# Side-chain swaps in a nanobody against ribonuclease VapC

The target was ribonuclease VapC from Chloroflexota: MYVDTSIIVRYLTADDPARLPAASAVIETEEPRAVSIISILEAAHVLRSAYGHDRPNVAAALIALVERRNILVPEFLKEHVLRWLDAWRDGAADSIGDALIAASMSAHAADAIVTFDRGFPKGEWAVLTGPLA

The starting binder was a nanobody: QVQLVESGGGLVQAGGSLRLSCAASGATSDLRGMTWFRQAPGKEREFVAAVYYDGDSITYLPSVKGRFTISRDNAKNTVYLQMSSLKPEDTAVYYCGGIPRDGGFLSRSKYYWGQGTQVTVSS

Folding the sequences together gives this model.
């Protein structure tokens, strides 16, 4: 199961008390969770520019996340990146970050993503809007 | 409420070792993890190490990795920082920080903080 930027940001900042329990349940588990390098890049950008955290603190937070035993960071395949860049160009994915997450999911035949983003790109996967009990 | 008390600081020569302790008391079930931070004179408080209680995930500041070890004794609600190969640049007040269940790594204002313990490494 992939975890996207919205889950990571809620978990690290705790800025949304209503969503924090769900984000924590997704991350704080023994079950494997995949985090795309694109989600790491996007989270770093958001935490720096939207939340105003400085680089040492953002780096420490992302390192602490990625060092968790259950967190995996998979690699990209070129053909999937090209497919989803084209999807982004055509408007099928609203953000470049989401398009590149979708490319990683396609490259690894992922069957689900957990996100608070109801507009996450549609593919061969389920879009789960927050973990349910 | 959670109270945190650090101990084990002191003066040590470069290359020496110290073991810091952080004892937690009170509503310790409200903690999801324990951290060590340090603050040198004129500098901001800097992350050193963390342990998360859900699976004992452990993280270190890169410059202390291999020299410092964080460990946890669940029966005593105590977290330790074993510091080895100490350098003068490790001189700081070391703070234990508890991450509450309603906070995140970046929510430093929500942490439970100890009073700090001074570590001084002479050259």
């Amino acid at each position: 199961m992939y975890v996207d930027t919205s889950i990571i940001v809620r978990y690290l900042t705790a800025d949304d008390p209503a969503r924090l329990p769900a984000a924590s349940a997704v991350i704080e588990t023994e079950e494997p969770r995949a985090v795309s390098i694109i989600s790491i890049l996007e989270a770093a950008h958001v935490l720096r520019s939207a939340y105003g955290h400085d680089r040492p603190n953002v780096a420490a937070a992302l390192i602490a996340l990625v060092e968790r035993r259950n967190i995996l960071v998979p690699e990209f395949l070129k053909e999937h990146v090209l497919r989803w860049l084209d999807a982004w160009r055509d408007g099928a994915a609203d953000s470049i970050g989401d398009a590149l997450i979708a490319a990683s999911m396609s490259a690894h035949a992922a069957d689900a993503i957990v996100t608070f983003d109801r507009g996450f790109p549609k593919g061969e996967w389920a879009v789960l809007t927050g973990p349910l009990a | 409420q959670v109270q945190l008390v650090e101990s084990g600081g002191g003066l040590v020569q470069a290359g020496g070792s110290l073991r810091l302790s952080c004892a937690a008391s009170g509503a310790t079930s409200d903690l999801r993890g324990m951290t060590w931070f340090r603050q040198a004179p004129g500098k901001e408080r800097e992350f050193v190490a963390a342990v998360y209680y859900d699976g004992d995930s452990i993280t270190y500041l890169p410059s202390v990795k291999g020299r410092f070890t964080i460990s946890r004794d669940n029966a005593k609600n105590t977290v330790y920082l074993q510091m080895s190969s100490l350098k003068p640049e490790d001189t700081a007040v070391y703070y234990c920080g508890g991450i509450p269940r309603d906070g995140g790594f970046l929510s430093r204002s929500k942490y439970y903080w100890g009073q700090g313990t001074q570590v001084t490494v002479s050259s």

The site was mostly helical. It included a largely nonpolar patch around target Leu12, Leu47, Ala60, Ala61 and Ala64, and a charged flank bearing Glu28, Glu67, Arg68 and Arg69. All structures and outcomes here were computed, and only experiments could confirm them. Numbering runs sequentially along each chain, not by an antibody scheme. Each mutant was built on and compared with the incumbent, the best design so far.

## CDR2 and the neighbouring loops

The first mutant carried Y52F and I58T. Binder Tyr52 had grazed target Tyr11 and Arg68, and Ile58 had grazed Glu67. Computed binding went up, and both swaps were kept. Phe52 packed on target Ala64, a nonpolar surface that may suit a ring without a hydroxyl. Thr58 stayed peripheral, and binder Leu106 stopped packing on target Thr13.

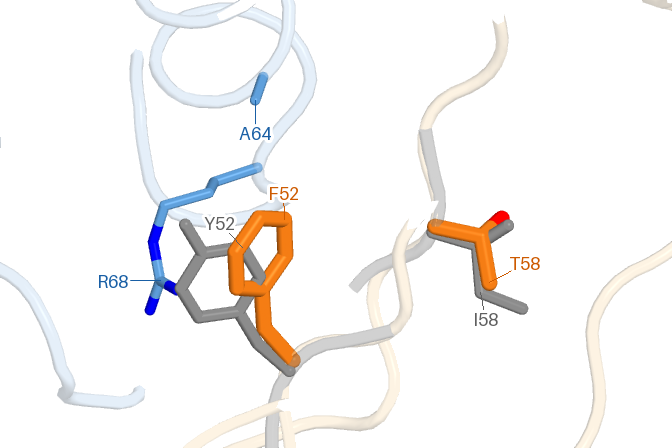
Y52F and I58T near target Ala64 and Arg68, with the old binder overlaid on the new pose, old side chains gray, new ones orange and target residues blue. Each close-up shows one of several predicted models, with close polar atoms joined by dashes; the text goes by what most predictions agree on, which may be fewer bonds.

Next came F52Y, D54F, G55I and F105L. Besides the Phe52 contact, these touched binder Asp54's salt bridge to target Arg68, Gly55's backbone hydrogen bond to Arg69, and Phe105's packing on Ala60, Ala61 and Ala64. The mutant ranked far lower. It had no reliable pose, perhaps because charge pairing and packing were disturbed together.

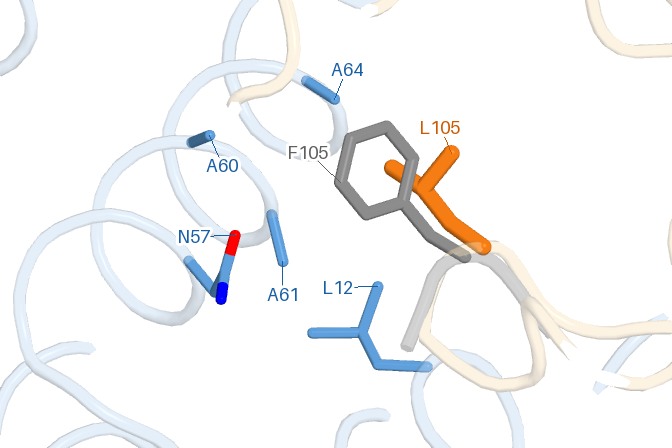
F105L near target Leu12, Ala60, Ala61 and Ala64.

R32T, S57Q and G104I replaced an arginine bonded to target Ser24 and Glu28, a serine skimming Arg68, and a glycine beside Tyr11, Leu12 and Ala14. Computed binding fell sharply, and the placement became uncertain. Threonine cannot form the Glu28 salt bridge, and isoleucine may have crowded the loop.

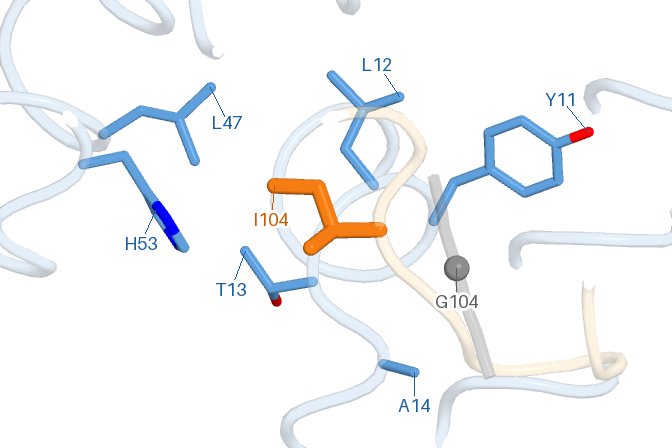
G104I, overlaid on the incumbent's pose, near target Tyr11, Leu12 and Ala14.

D54Y, G55R, D56G and R108P were tried together. Binder Asp54 and Gly55 had held target Arg68 and Arg69, Asp56 had no steady partner, and Arg108 hydrogen-bonded to Asn57. The result was far inferior by the score, without a dependable pose. Removing acids and adding a positive charge near the target's arginines was plausibly unfavorable.

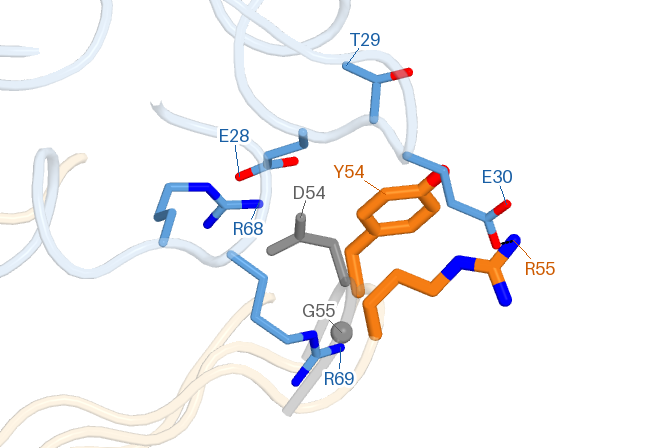
D54Y and G55R near target Glu28, Arg68 and Arg69.

S57A and T58A stripped the hydroxyls from residues that only brushed target Arg68 and Glu67. The modelled interface deteriorated. Neither alanine made steady contact, and binder Phe52 and Gly55 lost their holds on target Ala64 and Arg69, suggesting that the polar residues had helped position CDR2.

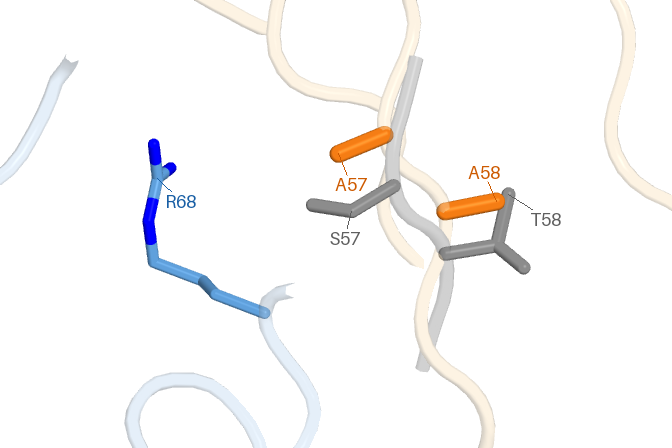
S57A and T58A near target Arg68.

G104L, F105W and R108N altered the CDR3 glycine beside target Leu12, the ring on the alanine patch, and the arginine bonded to Asn57. This mutant ranked much lower and could not be placed with confidence. The added bulk may not have fitted against the helices.

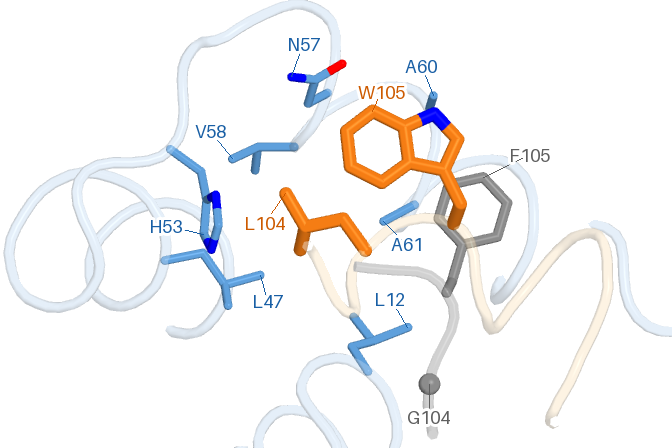
F105W and G104L near target Leu12, Asn57, Ala60 and Ala61.

## Around the charged flank

In D54W with D102M, the binder gave up the aspartate paired with target Arg68 and another lying loosely against Ala14 and Leu20. Computed binding went down steeply. No trustworthy pose emerged, and the missing salt bridge was again a possible cause.

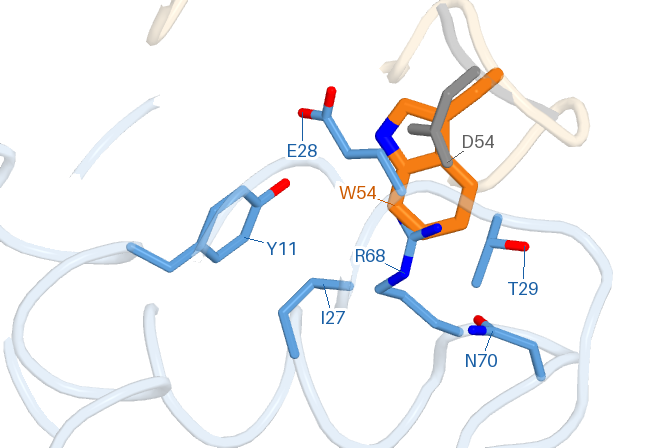
D54W, overlaid on the incumbent's pose, near target Glu28 and Arg68.

Y53F, G55D, D56G and S109G changed residues with no steady target contact, apart from Gly55's backbone bond to target Arg69. The mutant was superior by the score and became the incumbent. Asp55 kept that bond and added a salt bridge to target Arg68, while Gly56 grazed Arg69. Phe53 and Gly109 had no steady partner. Moving an acid within reach of Arg68 probably helped, although that swap was not isolated.

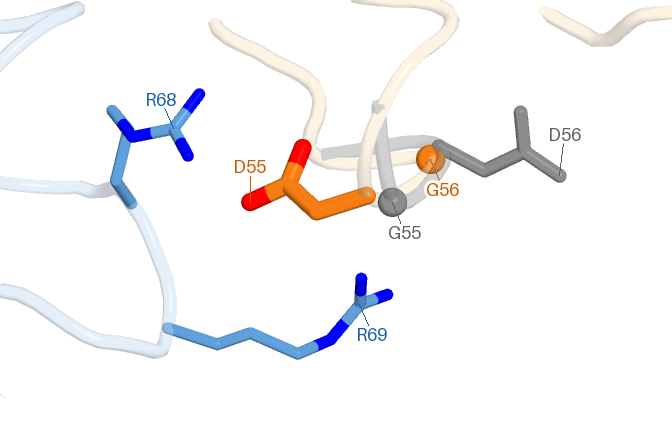
G55D and D56G near target Arg68 and Arg69.

S29F, F53Y, D55I and F105L involved two noncontacting positions, the new partner of target Arg68, and the ring on the alanine patch. The modelled interface deteriorated badly, leaving no credible pose. Isoleucine could not pair with arginine, and leucine may have covered the patch poorly.

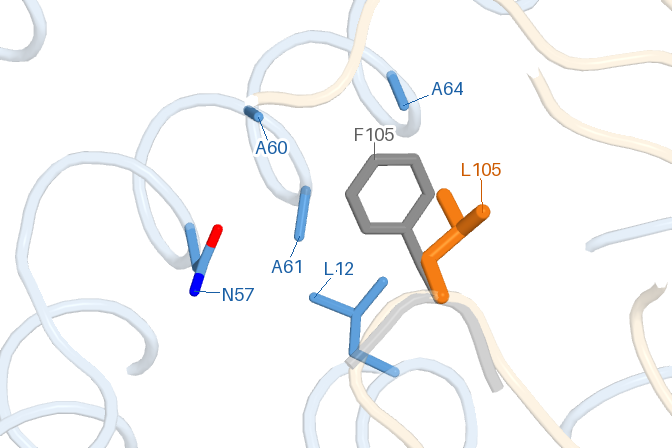
F105L near target Leu12, Asn57, Ala60 and Ala61.

D55N and S57L neutralized the aspartate bridging to target Arg68 and enlarged the serine skimming that same residue. The pair ranked far lower, with its position unresolved. Asparagine resembles aspartate in shape, so the charge may have mattered, but leucine on this polar flank could equally have been responsible.

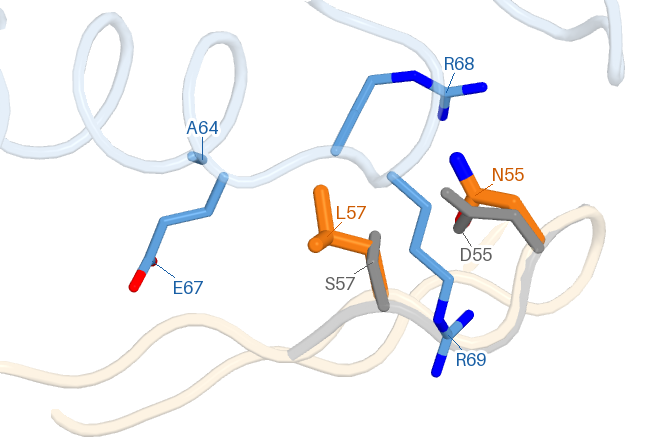
S57L and D55N, overlaid on the incumbent's pose, near target Glu67, Arg68 and Arg69.

R32K, G33A and R108P followed. Binder Arg32 had engaged target Ser24 and Glu28, Gly33 had no steady contact, and Arg108 had bonded to Asn57. Computed binding rose, and all three swaps were carried forward. Lys32 retained the Glu28 salt bridge, and binder Asp55 gained a hydrogen bond to the backbone of target Arg69. The Ser24 and Asn57 bonds were lost. Ala33 and Pro108 made no steady contact but may have stiffened their loops.

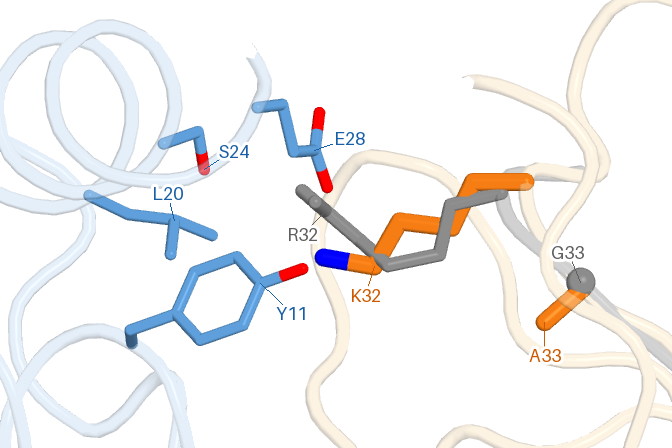
R32K and G33A near target Ser24 and Glu28.

## The nonpolar patch and its borders

D102S, G103I and S107H changed CDR3 residues in light contact with the target, the first two at Ala14 and Leu20 and the third at Leu12 through Ala14. The mutant was far inferior by the score and lacked a reliable pose. The contacts did not explain this, though larger side chains may have distorted the turn.

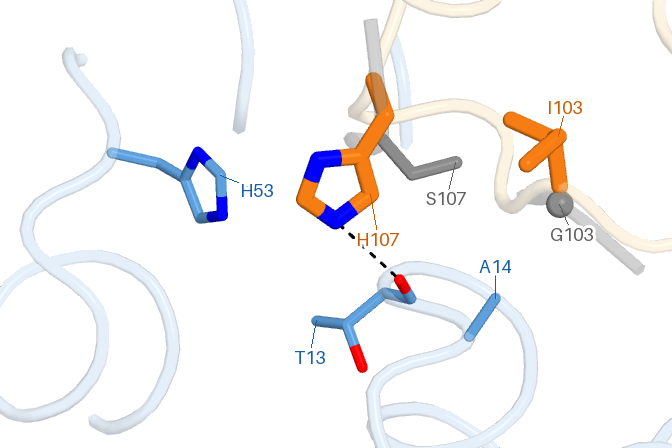
S107H and G103I near target Thr13, Ala14 and His53.

F52Y and D54V replaced the ring on target Ala64 and the aspartate touching Glu28 and Arg68. Computed binding went down. Tyr52 packed on Arg68 instead, Val54 still touched Glu28, and neither position 54 nor Asp55 now formed a salt bridge to Arg68. Binder Glu46 gained a bridge to target Arg89, and Gly56 and Ser57 bonded to Arg69, apparently without making up the loss.

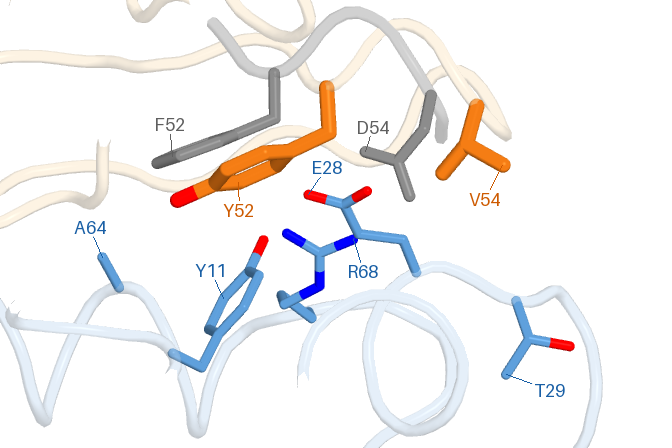
D54V and F52Y near target Glu28, Ala64 and Arg68.

G56R, F105L and L106I altered the glycine near target Arg69 and the CDR3 pair whose backbones bonded to Leu12. Binder Leu106 had also packed among target Leu12, Leu47, His53, Asn57 and Ala61. The mutant ranked much lower. The pose shifted and Leu105 took over that pocket, leaving Ile106 and Arg56 without steady contacts. Binder Lys32 and Asp54 lost target Glu28, and Phe47 lost Ala60. Filling the pocket from the neighbouring position seemed to pull the binder out of register.

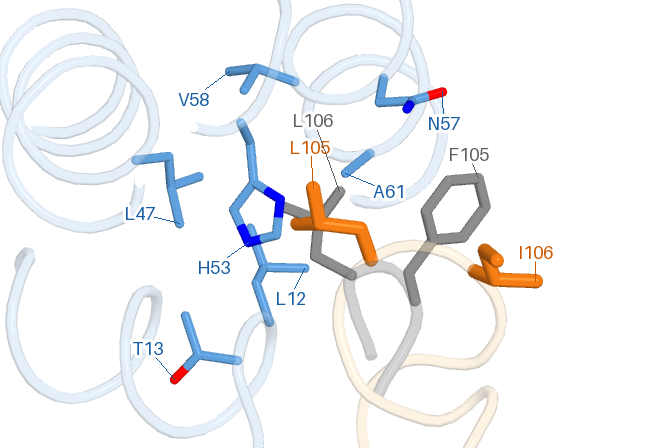
F105L and L106I near target Leu12, Leu47, His53, Asn57 and Ala61.

G56L, T58N, T59R and G104S were combined. Binder Thr59 had packed on target Ala64 and hydrogen-bonded to Glu67, while the others made only glancing contacts. The modelled interface deteriorated markedly. Arg59 bonded to the Ala64 backbone but lost the Glu67 bond and brought its positive charge near target Arg68. Ser104 bonded to the backbone of target Tyr11, yet binder Phe105 lost its Leu12 bond and Phe52 left Ala64. Repulsion and a displaced CDR3 backbone probably outweighed the gains.

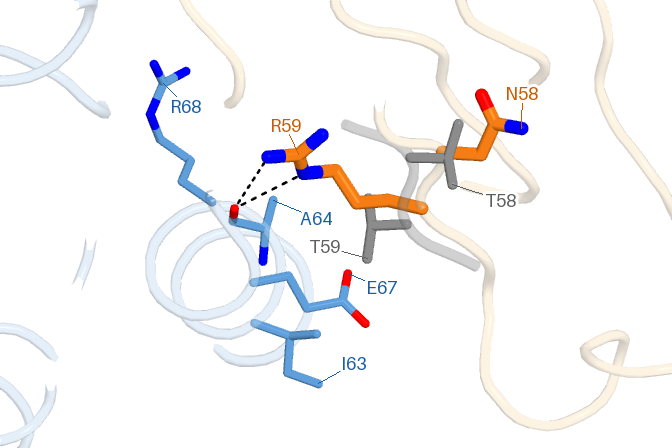
T59R and T58N near target Ala64, Glu67 and Arg68.

K32D, T59D, R101L and F105R replaced the partners of target Glu28 and Glu67, an arginine brushing Leu20, and the ring on the alanine patch. Computed binding dropped heavily, and no pose was convincing. Acids facing acids and a charge on a nonpolar surface were all likely liabilities.

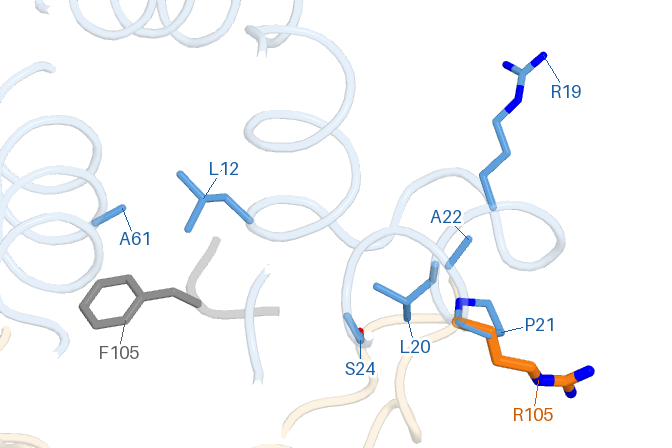
F105R, overlaid on the incumbent's pose, near target Leu12, Leu20 and Ala61.

F52V, S57R, F105M and S107D removed both rings packed on target Ala64 and put charges on serine positions bordering Glu67 through Arg69 and Leu12 through Ala14. This mutant ranked far lower and had no dependable placement. Lost aromatic packing may have contributed.

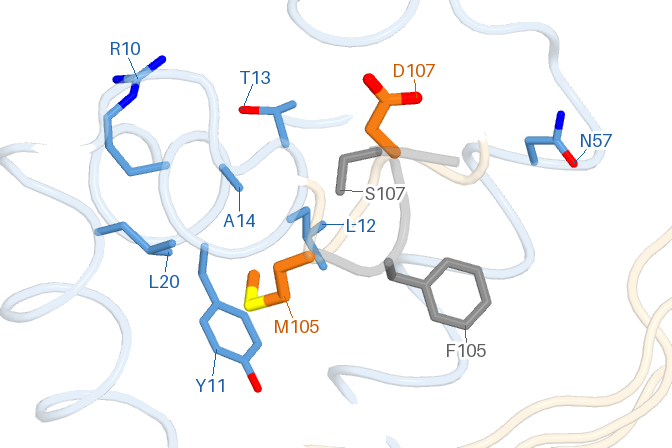
F105M and S107D, overlaid on the incumbent's pose, near target Leu12, Thr13 and Ala14.

## What the target favors

The best design carried R32K, G33A, Y52F, Y53F, G55D, D56G, I58T, R108P and S109G. It ranked far above the start, with a confidently predicted interface: QVQLVESGGGLVQAGGSLRLSCAASGATSDLKAMTWFRQAPGKEREFVAAVFFDDGSTTYLPSVKGRFTISRDNAKNTVYLQMSSLKPEDTAVYYCGGIPRDGGFLSPGKYYWGQGTQVTVSS

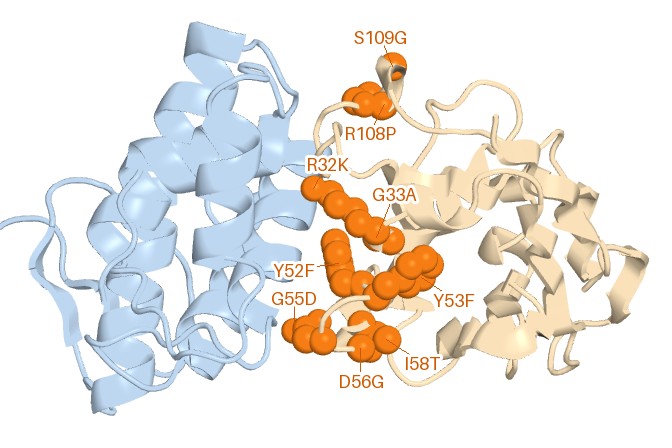
The final complex, with the target pale blue, the binder pale orange and side chains differing from the start as orange spheres.

The predictions favored binder Phe105 and Phe52 on the target's alanine patch and Leu106 in the adjoining pocket, with the backbones of 105 and 106 bonded to target Leu12. On the charged flank, they favored aspartates at binder positions 54 and 55 for target Arg68, a positive side chain at 32 for Glu28, and Thr59 and Lys65 for Glu67.

They disfavored replacing Phe105, removing either aspartate, adding arginines near target Arg68 and Arg69, enlarging Gly103 or Gly104, and trimming Ser57 and Thr58 to alanine. Because every mutant combined swaps, these preferences remained inferences. D56G and R108P each appeared in both a much lower-ranked mutant and an improved one, so a poor combination did not rule out each of its parts.